Q: A phenylalanine stands out at this site, on a strand of the target near a proline and several glutamines. The target is the competence/damage-inducible domain protein CinA from Mobiluncus, or possibly one domain of it, and the design is an 89-residue minibinder.

Target: MSEAVPVDDLATKALGKLTERGMSISCAESLTGGLLADAFVRIPGASQTFRGGVVTYTNEMKTAVLSVSSELLRTNTAYDPQVAQQMSTAVREMFHSDFALSTTGVAGPGPDEGVAPGKGFVSLTTPQGTEVQAIDQPGTRAEIRVAFVRAALELLVSYLG

Starting binder: MDEEERRRRLEYDERKYEELADKMDRRMREAGIDEPLPDGTERFLLDDDGNLYLPNGQLMLTAEEYREFLRIDFSPDGDDFRDRYRRRR

Modelled complex:
Amino acid sequence: MSEAVPVDDLATKALGKLTERGMSISCAESLTGGLLADAFVRIPGASQTFRGGVVTYTNEMKTAVLSVSSELLRTNTAYDPQVAQQMSTAVREMFHSDFALSTTGVAGPGPDEGVAPGKGFVSLTTPQGTEVQAIDQPGTRAEIRVAFVRAALELLVSYLG
Amino acid sequence: MDEEERRRRLEYDERKYEELADKMDRRMREAGIDEPLPDGTERFLLDDDGNLYLPNGQLMLTAEEYREFLRIDFSPDGDDFRDRYRRRR
């Protein structure tokens, strides 16, 4: 019976592959509120590859800190693939990392801006561009936040092969 | 908005959702992508204008098509027809 890979196993695998390649990573978070950064930091040896991250929880801070287009946020909401893309692109530049992840979505329990809990995006920006994944993972607020961390790490591990 | 107008909007959304989802499925099959990655994830590329591309570099949806798809896919009003569509595949 197949089961979900533990977050710590995904993070350990990603950091190991990045270490082997001499490459670094950063992250920009919204709904995950630091859980993605923590998923890296709690793995011994993370400082070899993980450079840090930011939590831009409000739309105003996505613009102020990561230069996410205020027009995009106004017209499309924060739950948009281009918002995720701009978040990871900006944080990659801010931390001078090779890769960057981003998370944005609705943790709940209620909807936000017409978007149901569990919906949103993760993205990975690399020197080759930005890859995105739409997420639709219903659950409690706590479950959704962890699901986005897992999805971001799964995207990264998949990219690294 | 009255009940008849709301019904017409839902009918439009259902037709548009099916049209765009069918286009995505067809383009994935044409590109030889008939199984998801082992972790259930499919990686798509996004350009700066919001156009969505398959991993092989072919256009999946234009930015306007993708935005319309997301508006409908993320709308709570459409859960029933989205579930019906997914089951038929």
């Amino acid at each position: 019976m197949s089961e979900a890979v533990p977050v710590d196993d995904l993070a350990t695998k990603a950091l190991g592959k990045l270490t082997e390649r001499g490459m670094s990573i950063s992250c920009a978070e919204s709904l995950t509120g630091g859980l993605l950064a923590d998923a890296f930091v709690r793995i011994p040896g993370a400082s070899q590859t993980f450079r840090g991250g930011v939590v831009t929880y409000t739309n105003e801070m996505k613009t102020a800190v990561l230069s996410v287009s205020s027009e995009l946020l106004r017209t499309n909401t924060a739950y948009d693939p281009q918002v995720a893309q701009q978040m990871s692109t900006a944080v990659r530049e801010m931390f001078h990392s090779d890769f960057a992840l981003s998370t944005t979505g609705v943790a709940g329990p209620g909807p936000d801006e017409g978007v149901a809990p569990g919906k949103g995006f993760v993205s990975l920006t690399t020197p080759q561009g930005t890859e995105v994944q739409a997420i639709d993972q219903p659950g409690t607020r706590a479950e959704i936040r962890v699901a986005f961390v897992r999805a971001a790490l799964e995207l990264l591990v998949s990219y690294l092969g | 908005m009255d009940e008849e107008e709301r019904r017409r909007r839902l009918e439009y959304d259902e037709r548009k959702y099916e049209e765009l989802a069918d286009k995505m499925d067809r383009r994935m099959r044409e590109a030889g992508i008939d199984e998801p990655l082992p972790d259930g994830t499919e990686r798509f590329l996004l350009d700066d204008d919001g156009n969505l591309y398959l991993p092989n570099g072919q256009l999946m949806l234009t930015a306007e098509e993708y935005r319309e798809f997301l508006r409908i896919d993320f709308s709570p009003d459409g859960d029933d027809f989205r579930d019906r569509y997914r089951r038929r595949r």

How are edits judged?

A: Structures and outcomes alike are computed, by assessing predicted interfaces, and nothing is measured. Each candidate is an edit of the incumbent, the best binder so far, and is compared with it.

Q: Does Asp39Leu make this a better binder?

A: Yes, it is predicted to, and it becomes the incumbent. The loop aspartate grazes the target's Glu154 and Ser158, while leucine grazes Ala134. Removing a negative charge near Glu154 may help. Elsewhere, binder Asp79 and Arg82 gain salt bridges to target Lys119 and Asp136, respectively, though Asp79 also nears the like-charged Asp136.

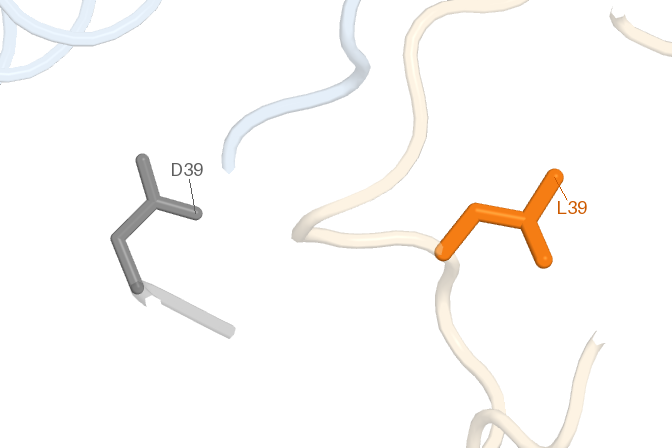
Asp39Leu, with the old binder overlaid on the new pose, the old side chain gray and the new orange; target residues, blue in close-ups, are too distant to appear. Here and below, any dashes link polar atoms that lie close in one sampled model; only those that persist from model to model count as bonds in the text.

Q: By your best estimate, does Tyr66Leu strengthen, weaken or preserve binding?

A: Weakens it greatly, by this estimate. Tyrosine, on the binder's second helix, rests against target Pro81. With leucine, no reliable binding arrangement emerges, suggesting that the broad ring matters.

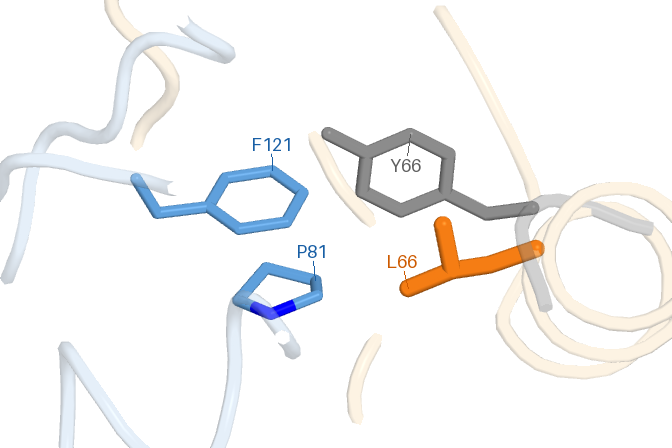
Tyr66Leu overlaid on the earlier pose, with target Pro81 and Phe121.

Q: Which way does Gly50Ile shift affinity?

A: Downward, in the prediction. Glycine, in the binder's second strand, only brushes target Gln82. Isoleucine presses against Pro81 and Gln82, but despite gains elsewhere, binder Phe44 loses its backbone hydrogen bond to target Val132. The bulk may disturb the strand pairing.

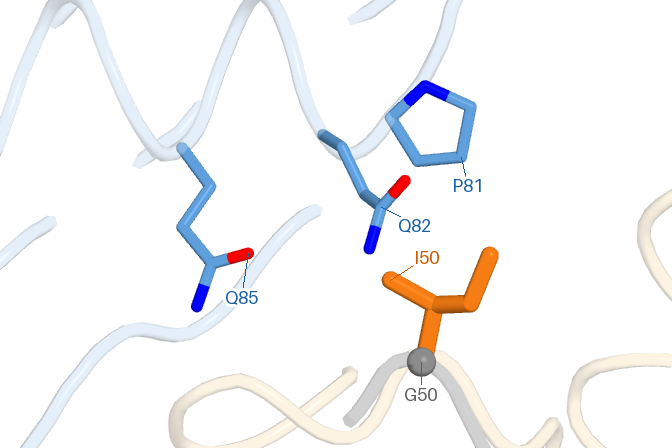
Gly50Ile, old binder overlaid on the new pose, with target Pro81, Gln82 and Gln85.

Q: Is Leu46Ile a tighter or looser binder than the incumbent?

A: Tighter, as modelled, so it is carried forward. Both side chains, on the binder's first strand, meet target Pro81, Gln82, Gln85 and Val132. Isoleucine drops a backbone hydrogen bond to Gln85, keeps one to Thr130 and adds packing there. Its branching near the backbone probably suits the strand. Binder Tyr66 also gains contact with target Phe121.

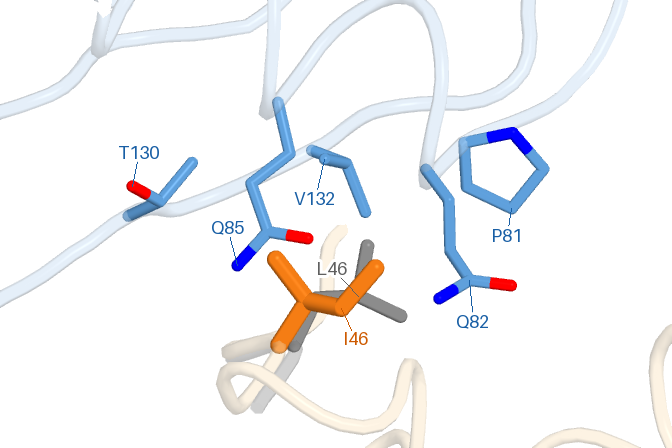
Leu46Ile with target Pro81, Gln82, Gln85, Thr130 and Val132.

Q: Does Phe74Met improve the binder?

A: No, it is predicted to be far worse. Both residues, on the second helix, touch target Val115, Lys119 and Phe121, but binder Tyr66 loses its contact with Phe121. A flexible chain may fill this patch less well than a rigid ring.

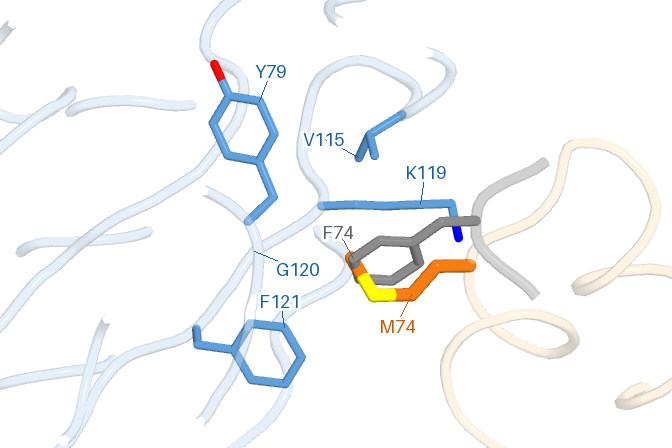
Phe74Met with target Tyr79, Val115, Lys119, Gly120 and Phe121.

Q: Would Leu52Phe strengthen, weaken or preserve binding?

A: Weaken it, by this estimate. Leucine, in the second strand, skims target Val132, whereas phenylalanine packs against it. That added contact does not explain the decline.

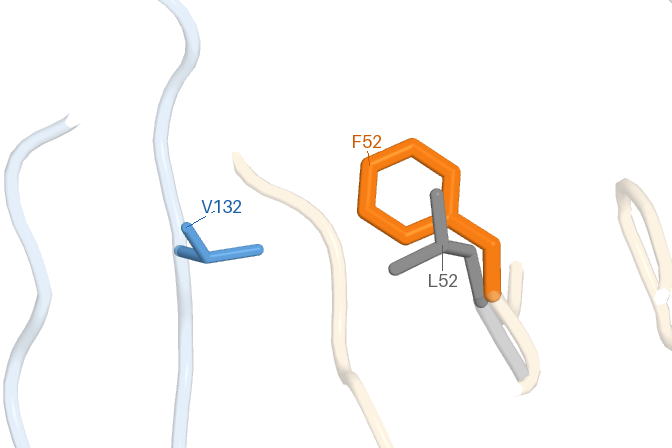
Leu52Phe with target Val132.

Q: In which direction does Glu42Ser move affinity?

A: Downward, in the model. The loop glutamate lightly touches target Val132, Gln133 and Ala134. The shorter serine misses Ala134, a small difference that offers little explanation.

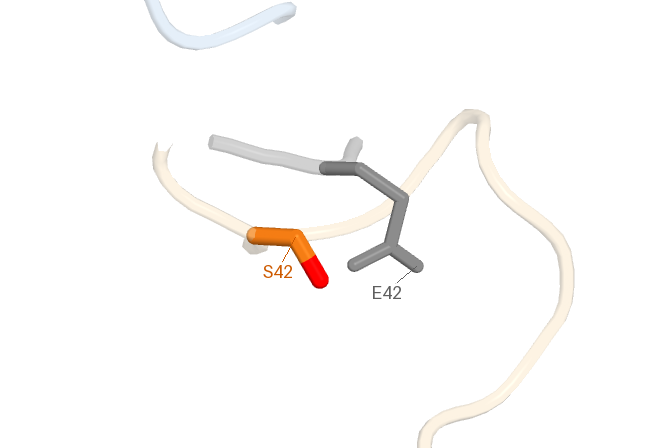
Glu42Ser, with no target residue near enough to draw.

Q: Is Ile46Ala tighter or looser?

A: Far looser, by prediction, with no dependable placement on the target. Alanine's methyl group presumably cannot replace isoleucine's packing between the target's Pro81 helix and Val132 strand.

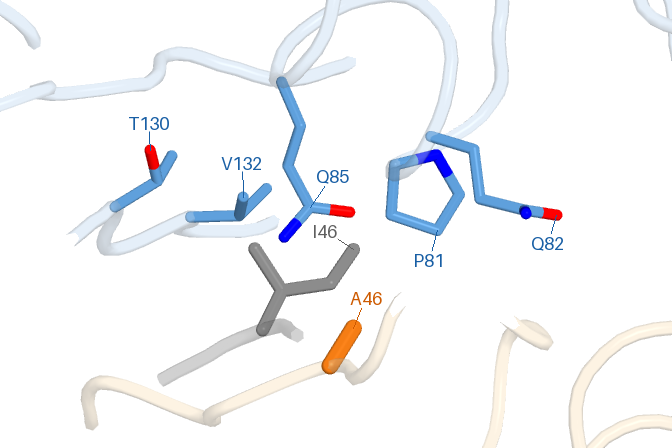
Ile46Ala with target Pro81, Gln82, Gln85, Thr130 and Val132.

Q: Does Asp49Met make a better binder?

A: No, it is predicted to be about the same, so aspartate stays. Both loop residues make a backbone hydrogen bond to target Gln82, which may be why the side chain matters little.

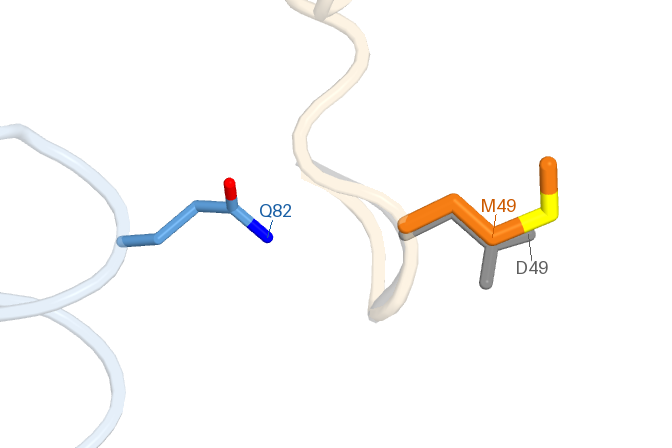
Asp49Met with target Gln82.

Q: What is your estimate for Glu42Gln: stronger, weaker or preserved binding?

A: Stronger, by this estimate, and it becomes the incumbent. The faint contacts with target Val132, Gln133 and Ala134 persist, so they do not explain it. Since serine fares worse, losing the charge may help only if the length is kept.

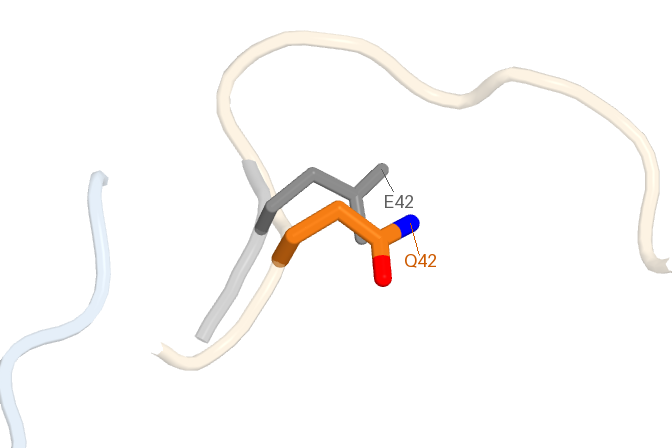
Glu42Gln, with no target residue close enough to show.

Q: Which way does Asp47Asn shift affinity?

A: Predicted affinity drops. This first-strand position keeps its backbone hydrogen bond to target Gln85, but binder Asp49 loses its bond to Gln82. The carboxylate may help shape the adjoining loop.

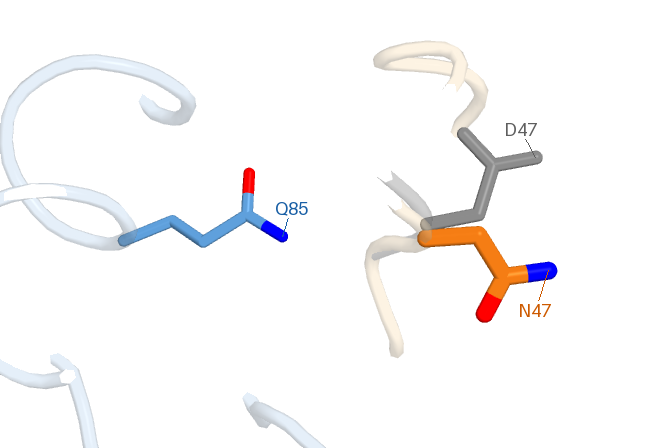
Asp47Asn with target Gln85.

Q: Is Ile46Val tighter or looser than the incumbent?

A: Looser, as computed. Valine still meets target Gln85, Thr130 and Val132, and adds a backbone hydrogen bond to Gln85, but no longer packs against Pro81 or Gln82. Branching apparently needs isoleucine's reach as well.

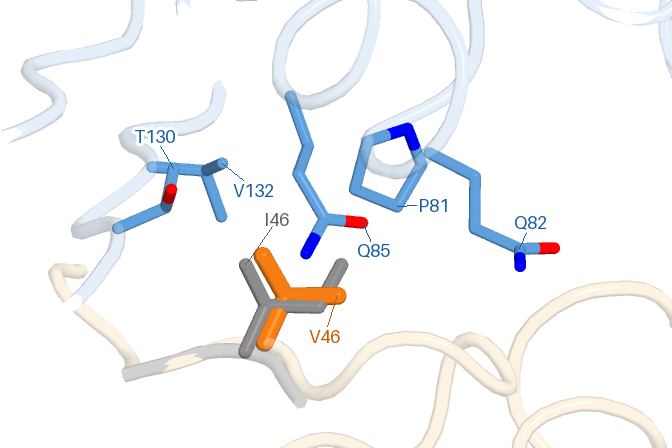
Ile46Val with target Pro81, Gln82, Gln85, Thr130 and Val132.

Q: Does Pro55Leu improve the binder?

A: No, it is much the same in the prediction, and proline stays. The loop proline has no lasting target contact. Leucine reaches target Glu131, and binder Arg43 gains a salt bridge there, without evident benefit.

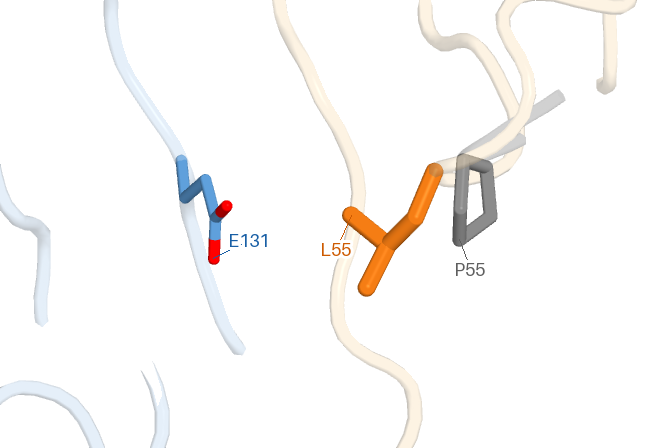
Pro55Leu with target Glu131.

Q: Does Tyr66Ile strengthen, weaken or preserve binding?

A: Weakens it, by this estimate. Isoleucine keeps tyrosine's contacts with target Pro81 and Phe121, but the binder shifts, and its Ile46 loses both packing and backbone bonding with target Thr130. As with leucine, an aliphatic chain seems a poor substitute for the ring.

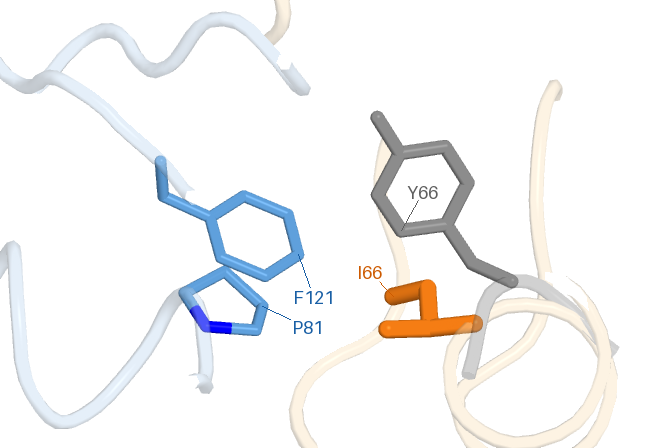
Tyr66Ile, old binder overlaid on the new pose, with target Pro81 and Phe121.

Q: Which way does Leu59Phe move affinity?

A: Neither way; predicted affinity is about unchanged, so leucine stays. Neither loop residue contacts the target consistently. A salt bridge from binder Arg43 to target Glu131 appears, again without clear gain.

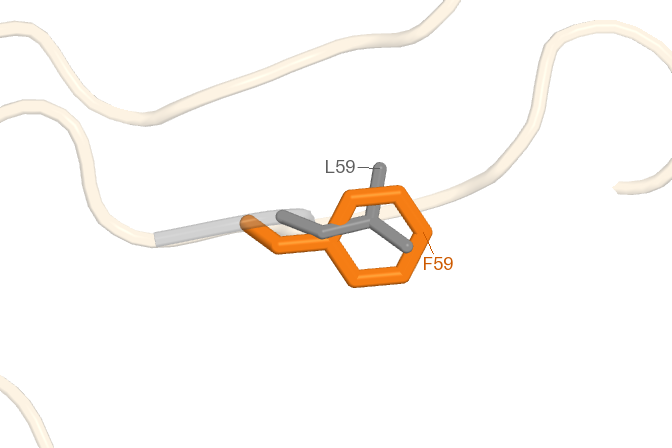
Leu59Phe, with no target residue within drawing range.

Q: Which design is best overall?

A: Asp39Leu/Glu42Gln/Leu46Ile, which is predicted to bind far better than the start and has a confidently modelled interface.

Final binder: MDEEERRRRLEYDERKYEELADKMDRRMREAGIDEPLPLGTQRFLIDDDGNLYLPNGQLMLTAEEYREFLRIDFSPDGDDFRDRYRRRR

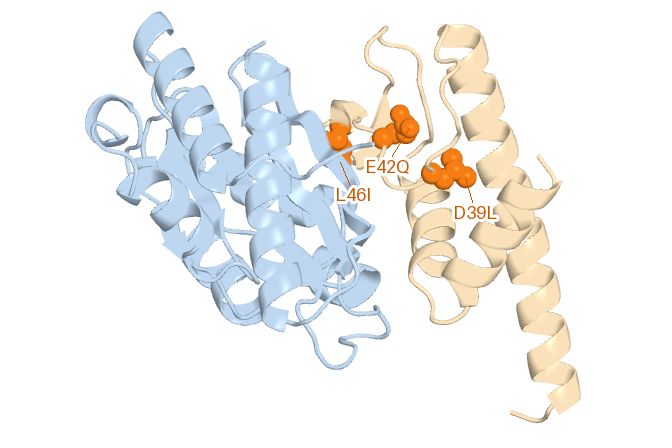
The final complex, target pale blue and binder pale orange, with side chains changed from the start as orange spheres.

Q: What does this target want from a binder?

A: The predictions favor a paired strand beside a helix bearing aromatic rings. Binder Phe44 and Ile46 form backbone hydrogen bonds with target Val132 and Thr130. Position 46 does best with isoleucine, which combines branching with enough reach for target Pro81 and Gln82. On the helix, Tyr66 and Leu70 cover the target's Pro81 and Phe121, while Phe74 lies against Val115, Lys119 and Phe121.

At the binder's periphery, the predictions prefer leucine at 39 and glutamine at 42 to the original acids, but aspartate to asparagine at 47. They disfavor shortening 42 or 46, replacing the rings at 66 and 74 with nonaromatic chains, and adding bulk at 50 or 52, even when that bulk makes new contacts.